# Fitting an antibody to a charged and hydrophobic surface

A surface that mixes arginine and lysine with aromatic and aliphatic side chains poses an awkward problem: a binder must cover the nonpolar groups without leaving the charges cut off from both water and a partner. This site, on a DUF2835 domain-containing protein from Gammaproteobacteria, spreads such a mixture over strands, loops and a stretch of helix.

Target sequence: MLNEVRFGLRISAEEYLRYYRGQARDALVTATDGRKVRFPAAALRRHVTREGISGFFVLRYDNRGKFHSLEREA

Starting antibody Fv: VH: QVQLVQSGAEVKKPGASVKVSCKASGYTFTDYEYHWVRQAPGQGLEWMGYINADDGDTKYNEKFKGKATMTSDTSASTAYMELSSLRSDDTAVYYCARERESVRDYEDYWGQGTTVTVSS VL: DIVMTQSPSTLSASVGDRVTITCKASQSVSDWLAWYQQKPGKAPKLLISDADTLQSGVPSRFSGSGSGTEFTLTISSLQPDDFATYFCQQSLVVPLTFGQGTKLEIK

Computed backbone of the complex, before any changes:
């Protein structure tokens, strides 16, 4: 059984290249319910474009709090 | 009843090696990363690196590559750090700390520290 | 490496005072800033994560603020138990780095 949390992301291309492409371990965001959540920065890589990362996402994790997946929500 | 218990104090001569242990209990060992931080006498804190207990992945502060080797033993719920070619300036307290790899919460626990003294 | 610089290095204050400790990063660390308290002979204790998130069991007189390159730890009404050394730490990029520490002395 997986838990879900939703949030928006706005990471510029410059910020992504500087921090998230292999130096930073984790990303930290505020979810729509007001809670802060963290997940592996590597999960961002498949969502990056020339404009950086911008959109609305769902993060899934197990009952122990372990990251499972990060998906763009259509 | 979460615990992180480190091995006892060590006195070593220059050139020797030492292996410090950090034994976990009261929780699932593989859910966490284990960080090593040193503090020389009267000095601040210096991050040395971590090991991910789930997959064995490590990251080292470049300053300690070749000096420190971090391993873990899942069956013993224990993280280890070995220091080689000890010098007098390796004298310090060495802490292990677990960091929760958790989406919901940030949480850490620190071991009590292991004093390593290197003297001729 | 990201250099974390704390000010002041030593702070003397009385019980009941409001105290503020500042931490500056040599480049942006976004919100990836933690505050630790350390008493002599003890391991550091996490007070605040993610710049402003108070840890469970930490008295509410502690608060953190800031983002990017400048951060503050505030104790709203100093208590005798707060005598300690305080460190900031960035955790955005490897190597993780600590500030040099601020020793808080009770007058």

All structures and binding changes described here are a computational model's predictions, not experimental observations. Antibody residues carry HC (heavy chain) or LC (light chain) and are numbered sequentially along each chain; residues without either prefix belong to the target. Each step is compared with the parent sequence, meaning the best design so far.

## Step 1: HC D31Q, HC R104A and LC Q27W

Predicted affinity falls with HC D31Q, HC R104A and LC Q27W. These changes remove charges from CDR-H1 and CDR-H3 and add bulk to CDR-L1. Neither this variant nor the starting design can be placed reliably on the target, so contacts offer no explanation. The start remains the parent sequence.

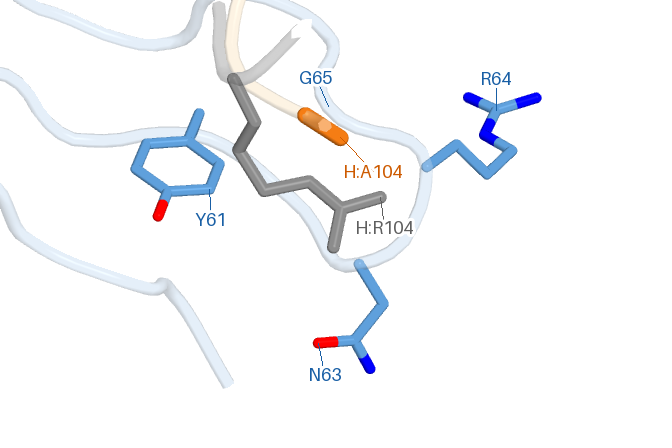
HC R104A near target Y61 and R64, with the old side chain gray, the new one orange and target residues blue. Throughout, dashed lines are the polar contacts of just the one model drawn; the discussion ignores those that don't recur across predictions.

## Step 2: HC R104I, LC V93L and LC L96Y

Combining HC R104I, LC V93L and LC L96Y gives a far better predicted binder, now with a well-defined binding mode. In CDR-H3, HC I104 rests against target Y61. In CDR-L3, LC L93 nestles against target Y19, Q23 and A24, while LC Y96 makes no consistent contact.

Replacing arginine with isoleucine plausibly suits an aromatic neighbor and eases repulsion from a basic surface, but the individual contributions cannot be separated. All three changes carry forward.

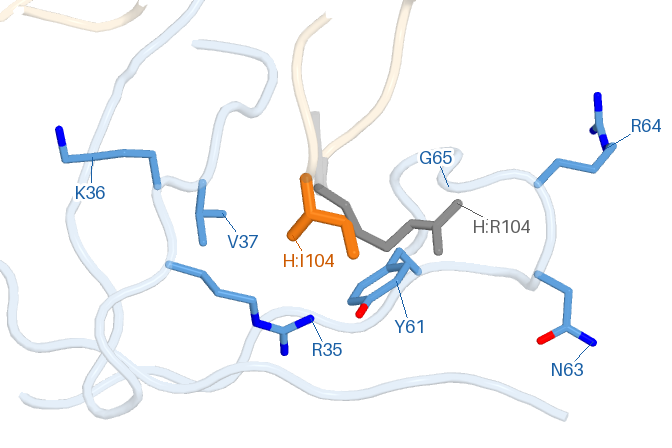
HC R104I among target V37, Y61 and R64.

## Step 3: LC D50E

LC D50E, in CDR-L2, is predicted to be deleterious and is dropped. Either acid lies against target L28 and K36, forms a backbone hydrogen bond to K36 and pairs with R38. The contacts do not explain the difference, although glutamate's extra methylene may be harder to accommodate.

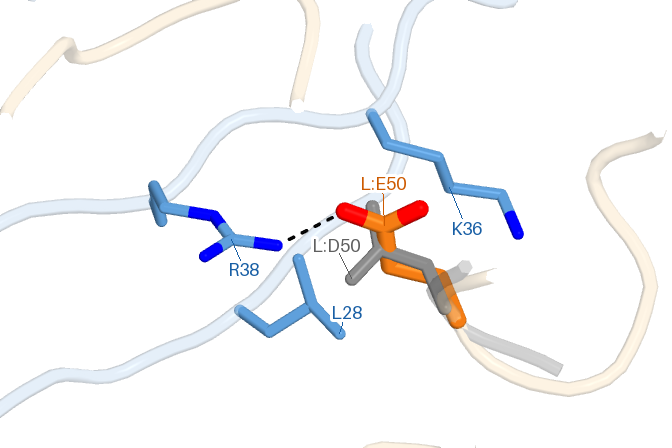
LC D50E beside target L28, K36 and R38.

## Step 4: LC D52T

LC D52T is predicted to be neutral, and the parent sequence stands. This CDR-L2 aspartate forms a salt bridge with target K36, which threonine only grazes. Hydrogen bonds from HC R100 to target R64 and from LC D50 to K36 also disappear. However, LC D31 takes over the salt bridge, which may compensate.

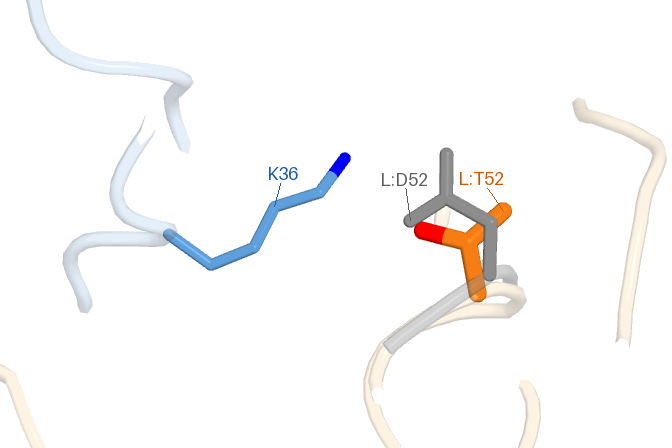
LC D52T next to target K36.

## Step 5: HC Y50L, LC S49D and LC D52M

With HC Y50L, LC S49D and LC D52M, predicted affinity falls sharply, and none is kept. In the parent sequence, HC Y50 in CDR-H2 hydrogen-bonds to target R25, framework LC S49 brushes R38, and LC D52 pairs with K36. Leucine and methionine cannot reproduce those polar bonds, but the variant has no reliable placement from which to identify the cause.

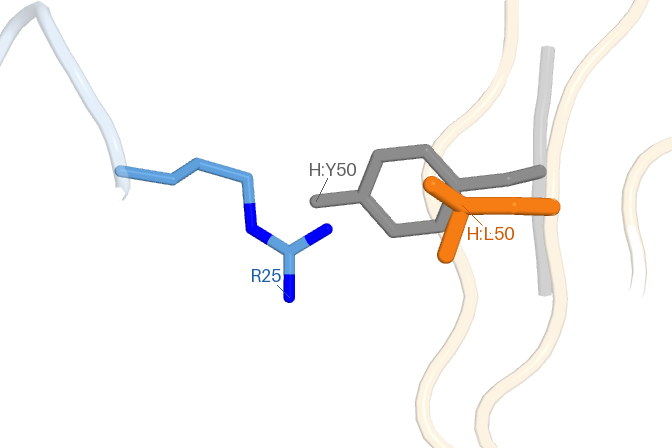
HC Y50L near target R25.

## Step 6: HC R100K, HC V103G and LC D50L

HC R100K, HC V103G and LC D50L yield a far poorer predicted binder, whose position on the target is uncertain. The set is discarded.

The parent's HC V103 fits against target L59, Y61 and F67, while its backbone bonds to those of R38 and G65. Glycine removes that nonpolar side chain and may loosen CDR-H3. The other changes endanger HC R100's hydrogen bond to the R64 backbone and remove LC D50's charge opposite R38, so any of the three could contribute.

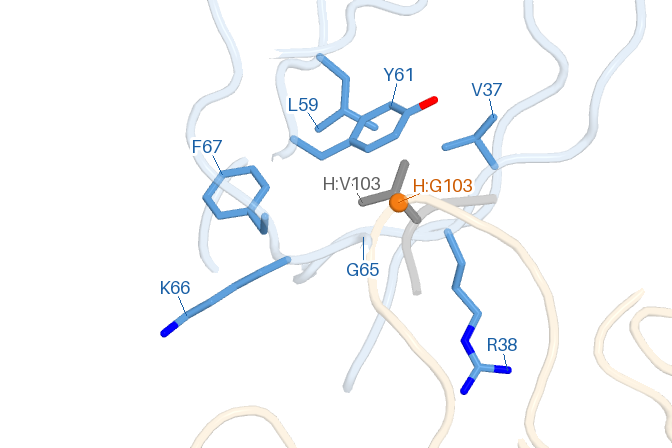
HC V103G among target L59, Y61 and F67.

## Step 7: LC D50P

Predicted affinity rises with LC D50P, which joins the parent sequence. Proline stays against target L28 and K36 but gives up the backbone hydrogen bond to K36 and the salt bridge with R38. Meanwhile, the backbones of HC R100 and HC S102 gain hydrogen bonds to R38, and HC V103 reaches V37. Removing the acid may free R38 to engage CDR-H3: a salt bridge is not always the best use of a charged group.

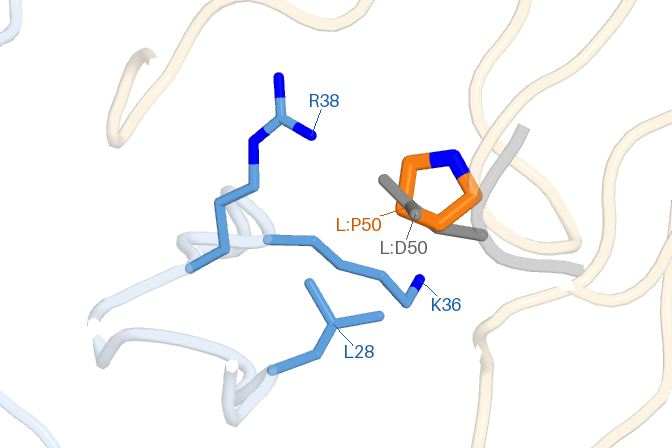
LC D50P with target L28, K36 and R38.

## Step 8: HC D31N, HC R100A and LC L93N

The modelled interface deteriorates severely with HC D31N, HC R100A and LC L93N, so all are dropped. In the parent sequence, HC D31 pairs with target R64, the HC R100 backbone bonds to R38, and LC L93 covers Y19, Q23 and A24. Losing both an acid and a nonpolar contact could account for the decline, but no dependable complex emerges to confirm this.

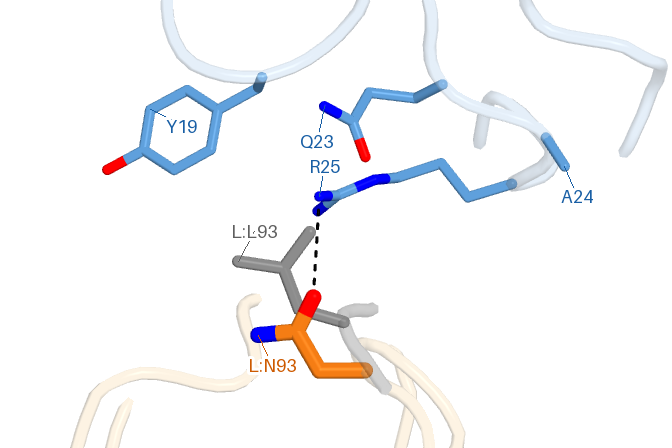
LC L93N near target Y19, Q23 and A24.

## Step 9: HC E33Y

HC E33Y, in CDR-H1, is predicted to be beneficial and is retained. Glutamate forms a salt bridge with target R25; tyrosine instead lies against that arginine, while HC E99 supplies the countercharge. Giving R25 both an aromatic neighbor and an acid apparently outweighs losing its hydrogen bond with HC Y50, along with LC L92's contact with target A24.

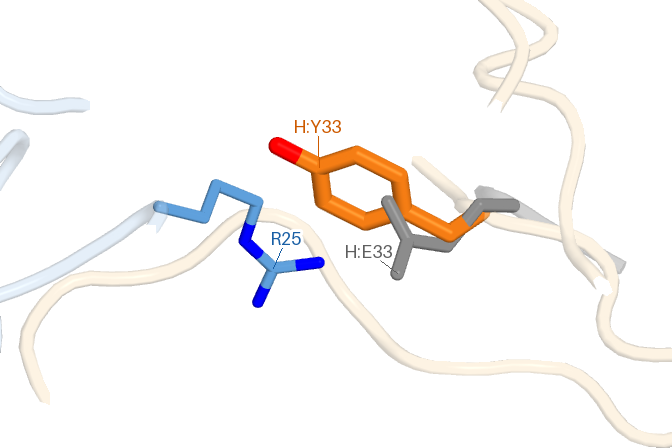
HC E33Y beside target R25.

## Step 10: LC L92Y

LC L92Y produces a poorer predicted binder, so leucine stays. This CDR-L3 leucine touches target Y19, whereas tyrosine meets A24 instead. Neighboring LC L93 also loses Y19, suggesting that the larger ring disturbs the loop's fit against the helix.

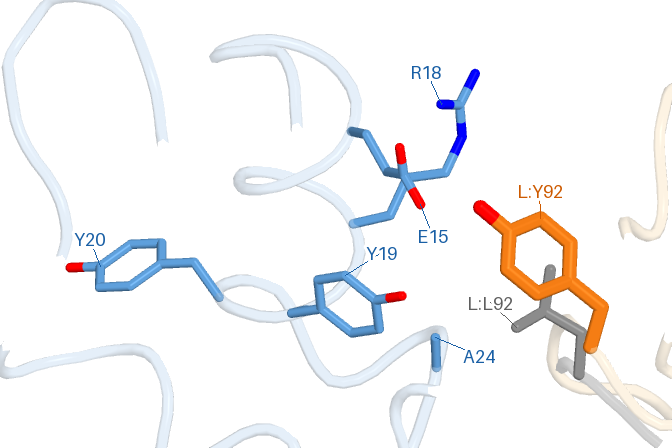
LC L92Y near target Y19 and A24.

## Step 11: HC S102R

Predicted affinity falls with HC S102R, which is not kept. The position's backbone bond to target R38 survives, and HC I104 gains contact with R35 and V37. However, HC V103 loses V37, HC D105 its backbone bond to R38, and HC Y106 its contact with L28. HC E99 also approaches the like-charged target D26. The long side chain seems to rearrange CDR-H3.

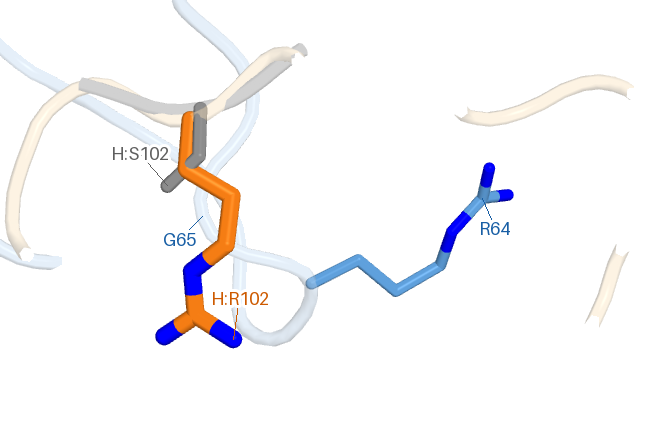
HC S102R near target R64 and G65.

## Step 12: HC E101D, HC S102L and LC L93F

Together, HC E101D, HC S102L and LC L93F are predicted to be deleterious and are set aside. HC E101 only skims target G65 and K66, whereas HC D101 sits near the acidic D26, as HC E99 now does. HC L102 trades the backbone bond to R38 for contact with G65 and K66, and LC F93 reaches R18 and G22 but leaves Q23. Charge repulsion and lost hydrogen bonds, including those from HC D105 to R38 and HC Y106 to K36, may outweigh the added packing.

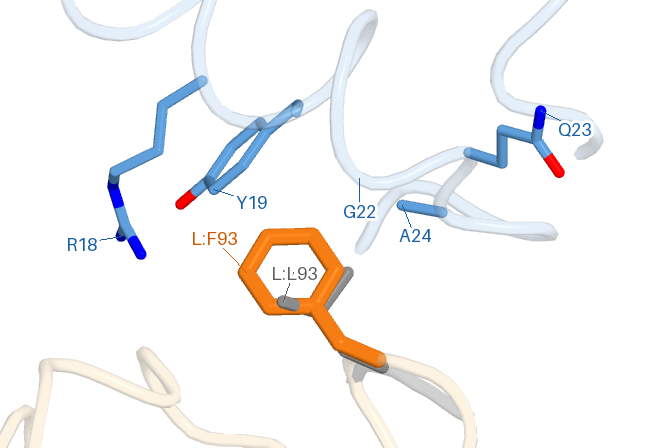
LC L93F among target R18, Y19, G22 and A24.

## Step 13: HC R100G, LC P50D and LC L92G

HC R100G, LC P50D and LC L92G make predicted affinity fall steeply, leaving the parent sequence unchanged. The antibody shifts, and neither glycine holds the earlier contact, with target R38 and Y19 respectively. LC D50 recovers its salt bridge with R38, while HC E99 and HC S102 lose their bonds to it. This fits competition for R38, although the glycines may also weaken their loops.

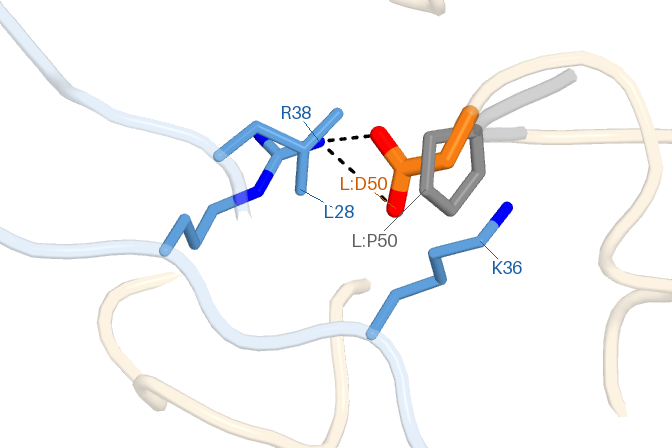
LC P50D beside target L28, K36 and R38.

## Step 14: HC R100D

The modelled interface deteriorates with HC R100D, so arginine remains. The backbone bond to target R38 persists, but HC V103, HC D105 and HC Y106 lose the same contacts as in step 11, and HC E99 again nears D26. New contacts from HC V103 to R38 and HC I104 to R35 do not compensate. A side chain may shape a loop even when only its backbone binds the target.

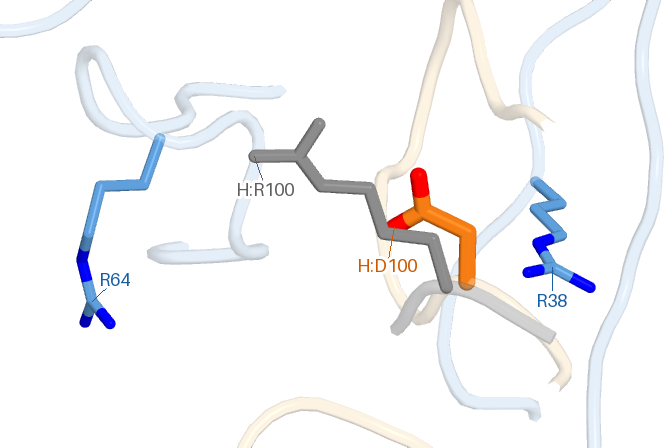
HC R100D near target R38 and R64.

## Step 15: HC Y33E, HC E101M and HC V103Y

The combination of HC Y33E, HC E101M and HC V103Y is predicted to be strongly deleterious and is rejected. HC E33 reclaims target R25 from HC E99, reversing step 9, and HC M101 remains peripheral. HC Y103 keeps its backbone bonds and F67 contact but leaves V37, L59 and Y61 for R38, F39, P40 and K66. Hydrogen bonds from HC D105 to R38 and HC Y106 to V37 vanish. Tyrosine may be too large for valine's niche, though its effect is not isolated.

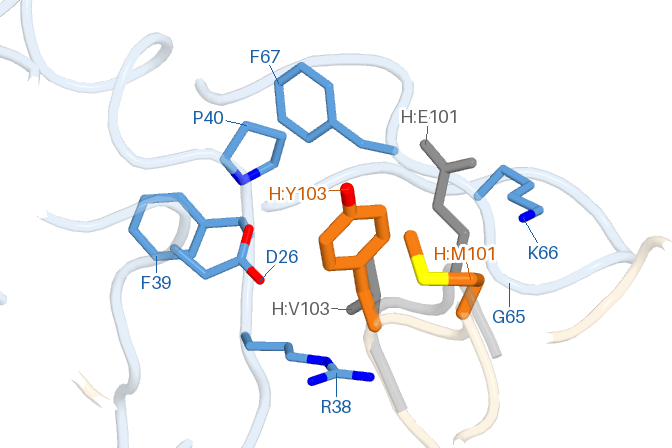
HC V103Y and HC E101M near target R38, F39, K66 and F67.

## The resulting design and what the target favors

The best design comes from step 9 and is a far better predicted binder than the start. It carries HC E33Y, HC R104I, LC D50P, LC V93L and LC L96Y.

Final sequence: VH: QVQLVQSGAEVKKPGASVKVSCKASGYTFTDYYYHWVRQAPGQGLEWMGYINADDGDTKYNEKFKGKATMTSDTSASTAYMELSSLRSDDTAVYYCARERESVIDYEDYWGQGTTVTVSS VL: DIVMTQSPSTLSASVGDRVTITCKASQSVSDWLAWYQQKPGKAPKLLISPADTLQSGVPSRFSGSGSGTEFTLTISSLQPDDFATYFCQQSLLVPYTFGQGTKLEIK

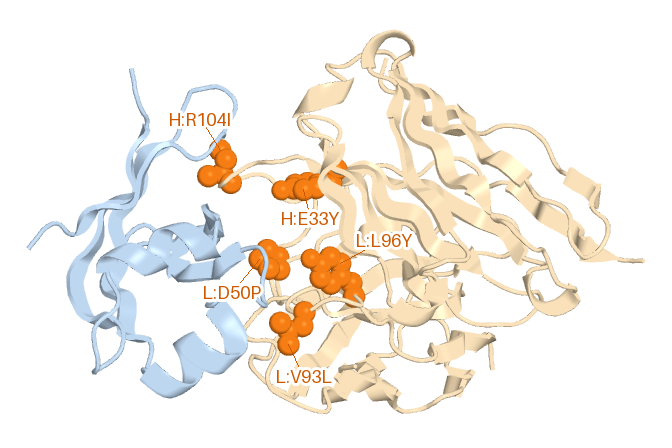
The whole final complex, with the target pale blue, the binder pale orange and side chains that differ from the start as orange spheres.

The predictions favor an interface centered on CDR-H3, with aliphatic HC V103 and HC I104 against the patch formed by target V37, L59, Y61 and F67. The loop's backbone and the acidic HC E99 engage R38, while aromatic HC Y106 covers L28 and K36. Arginine is preferred over aspartate at HC 100, and serine over arginine at HC 102.

Around this center, the favored design places tyrosine at HC 33 against target R25, proline at LC 50 against L28 and K36, and leucines at LC 92 and LC 93 against Y19. LC W32 covers D26 through L28. Acids at HC 31 and LC 52 meet R64 and K36, though LC 52 tolerates threonine.

The predictions argue against an acid at LC 50, extra bulk at LC 92 or HC 102, and changes that bring CDR-H3 acids toward target D26. Despite the site's many positive charges, they favor close fit and intact CDR-H3 hydrogen bonds over simply adding negative charge.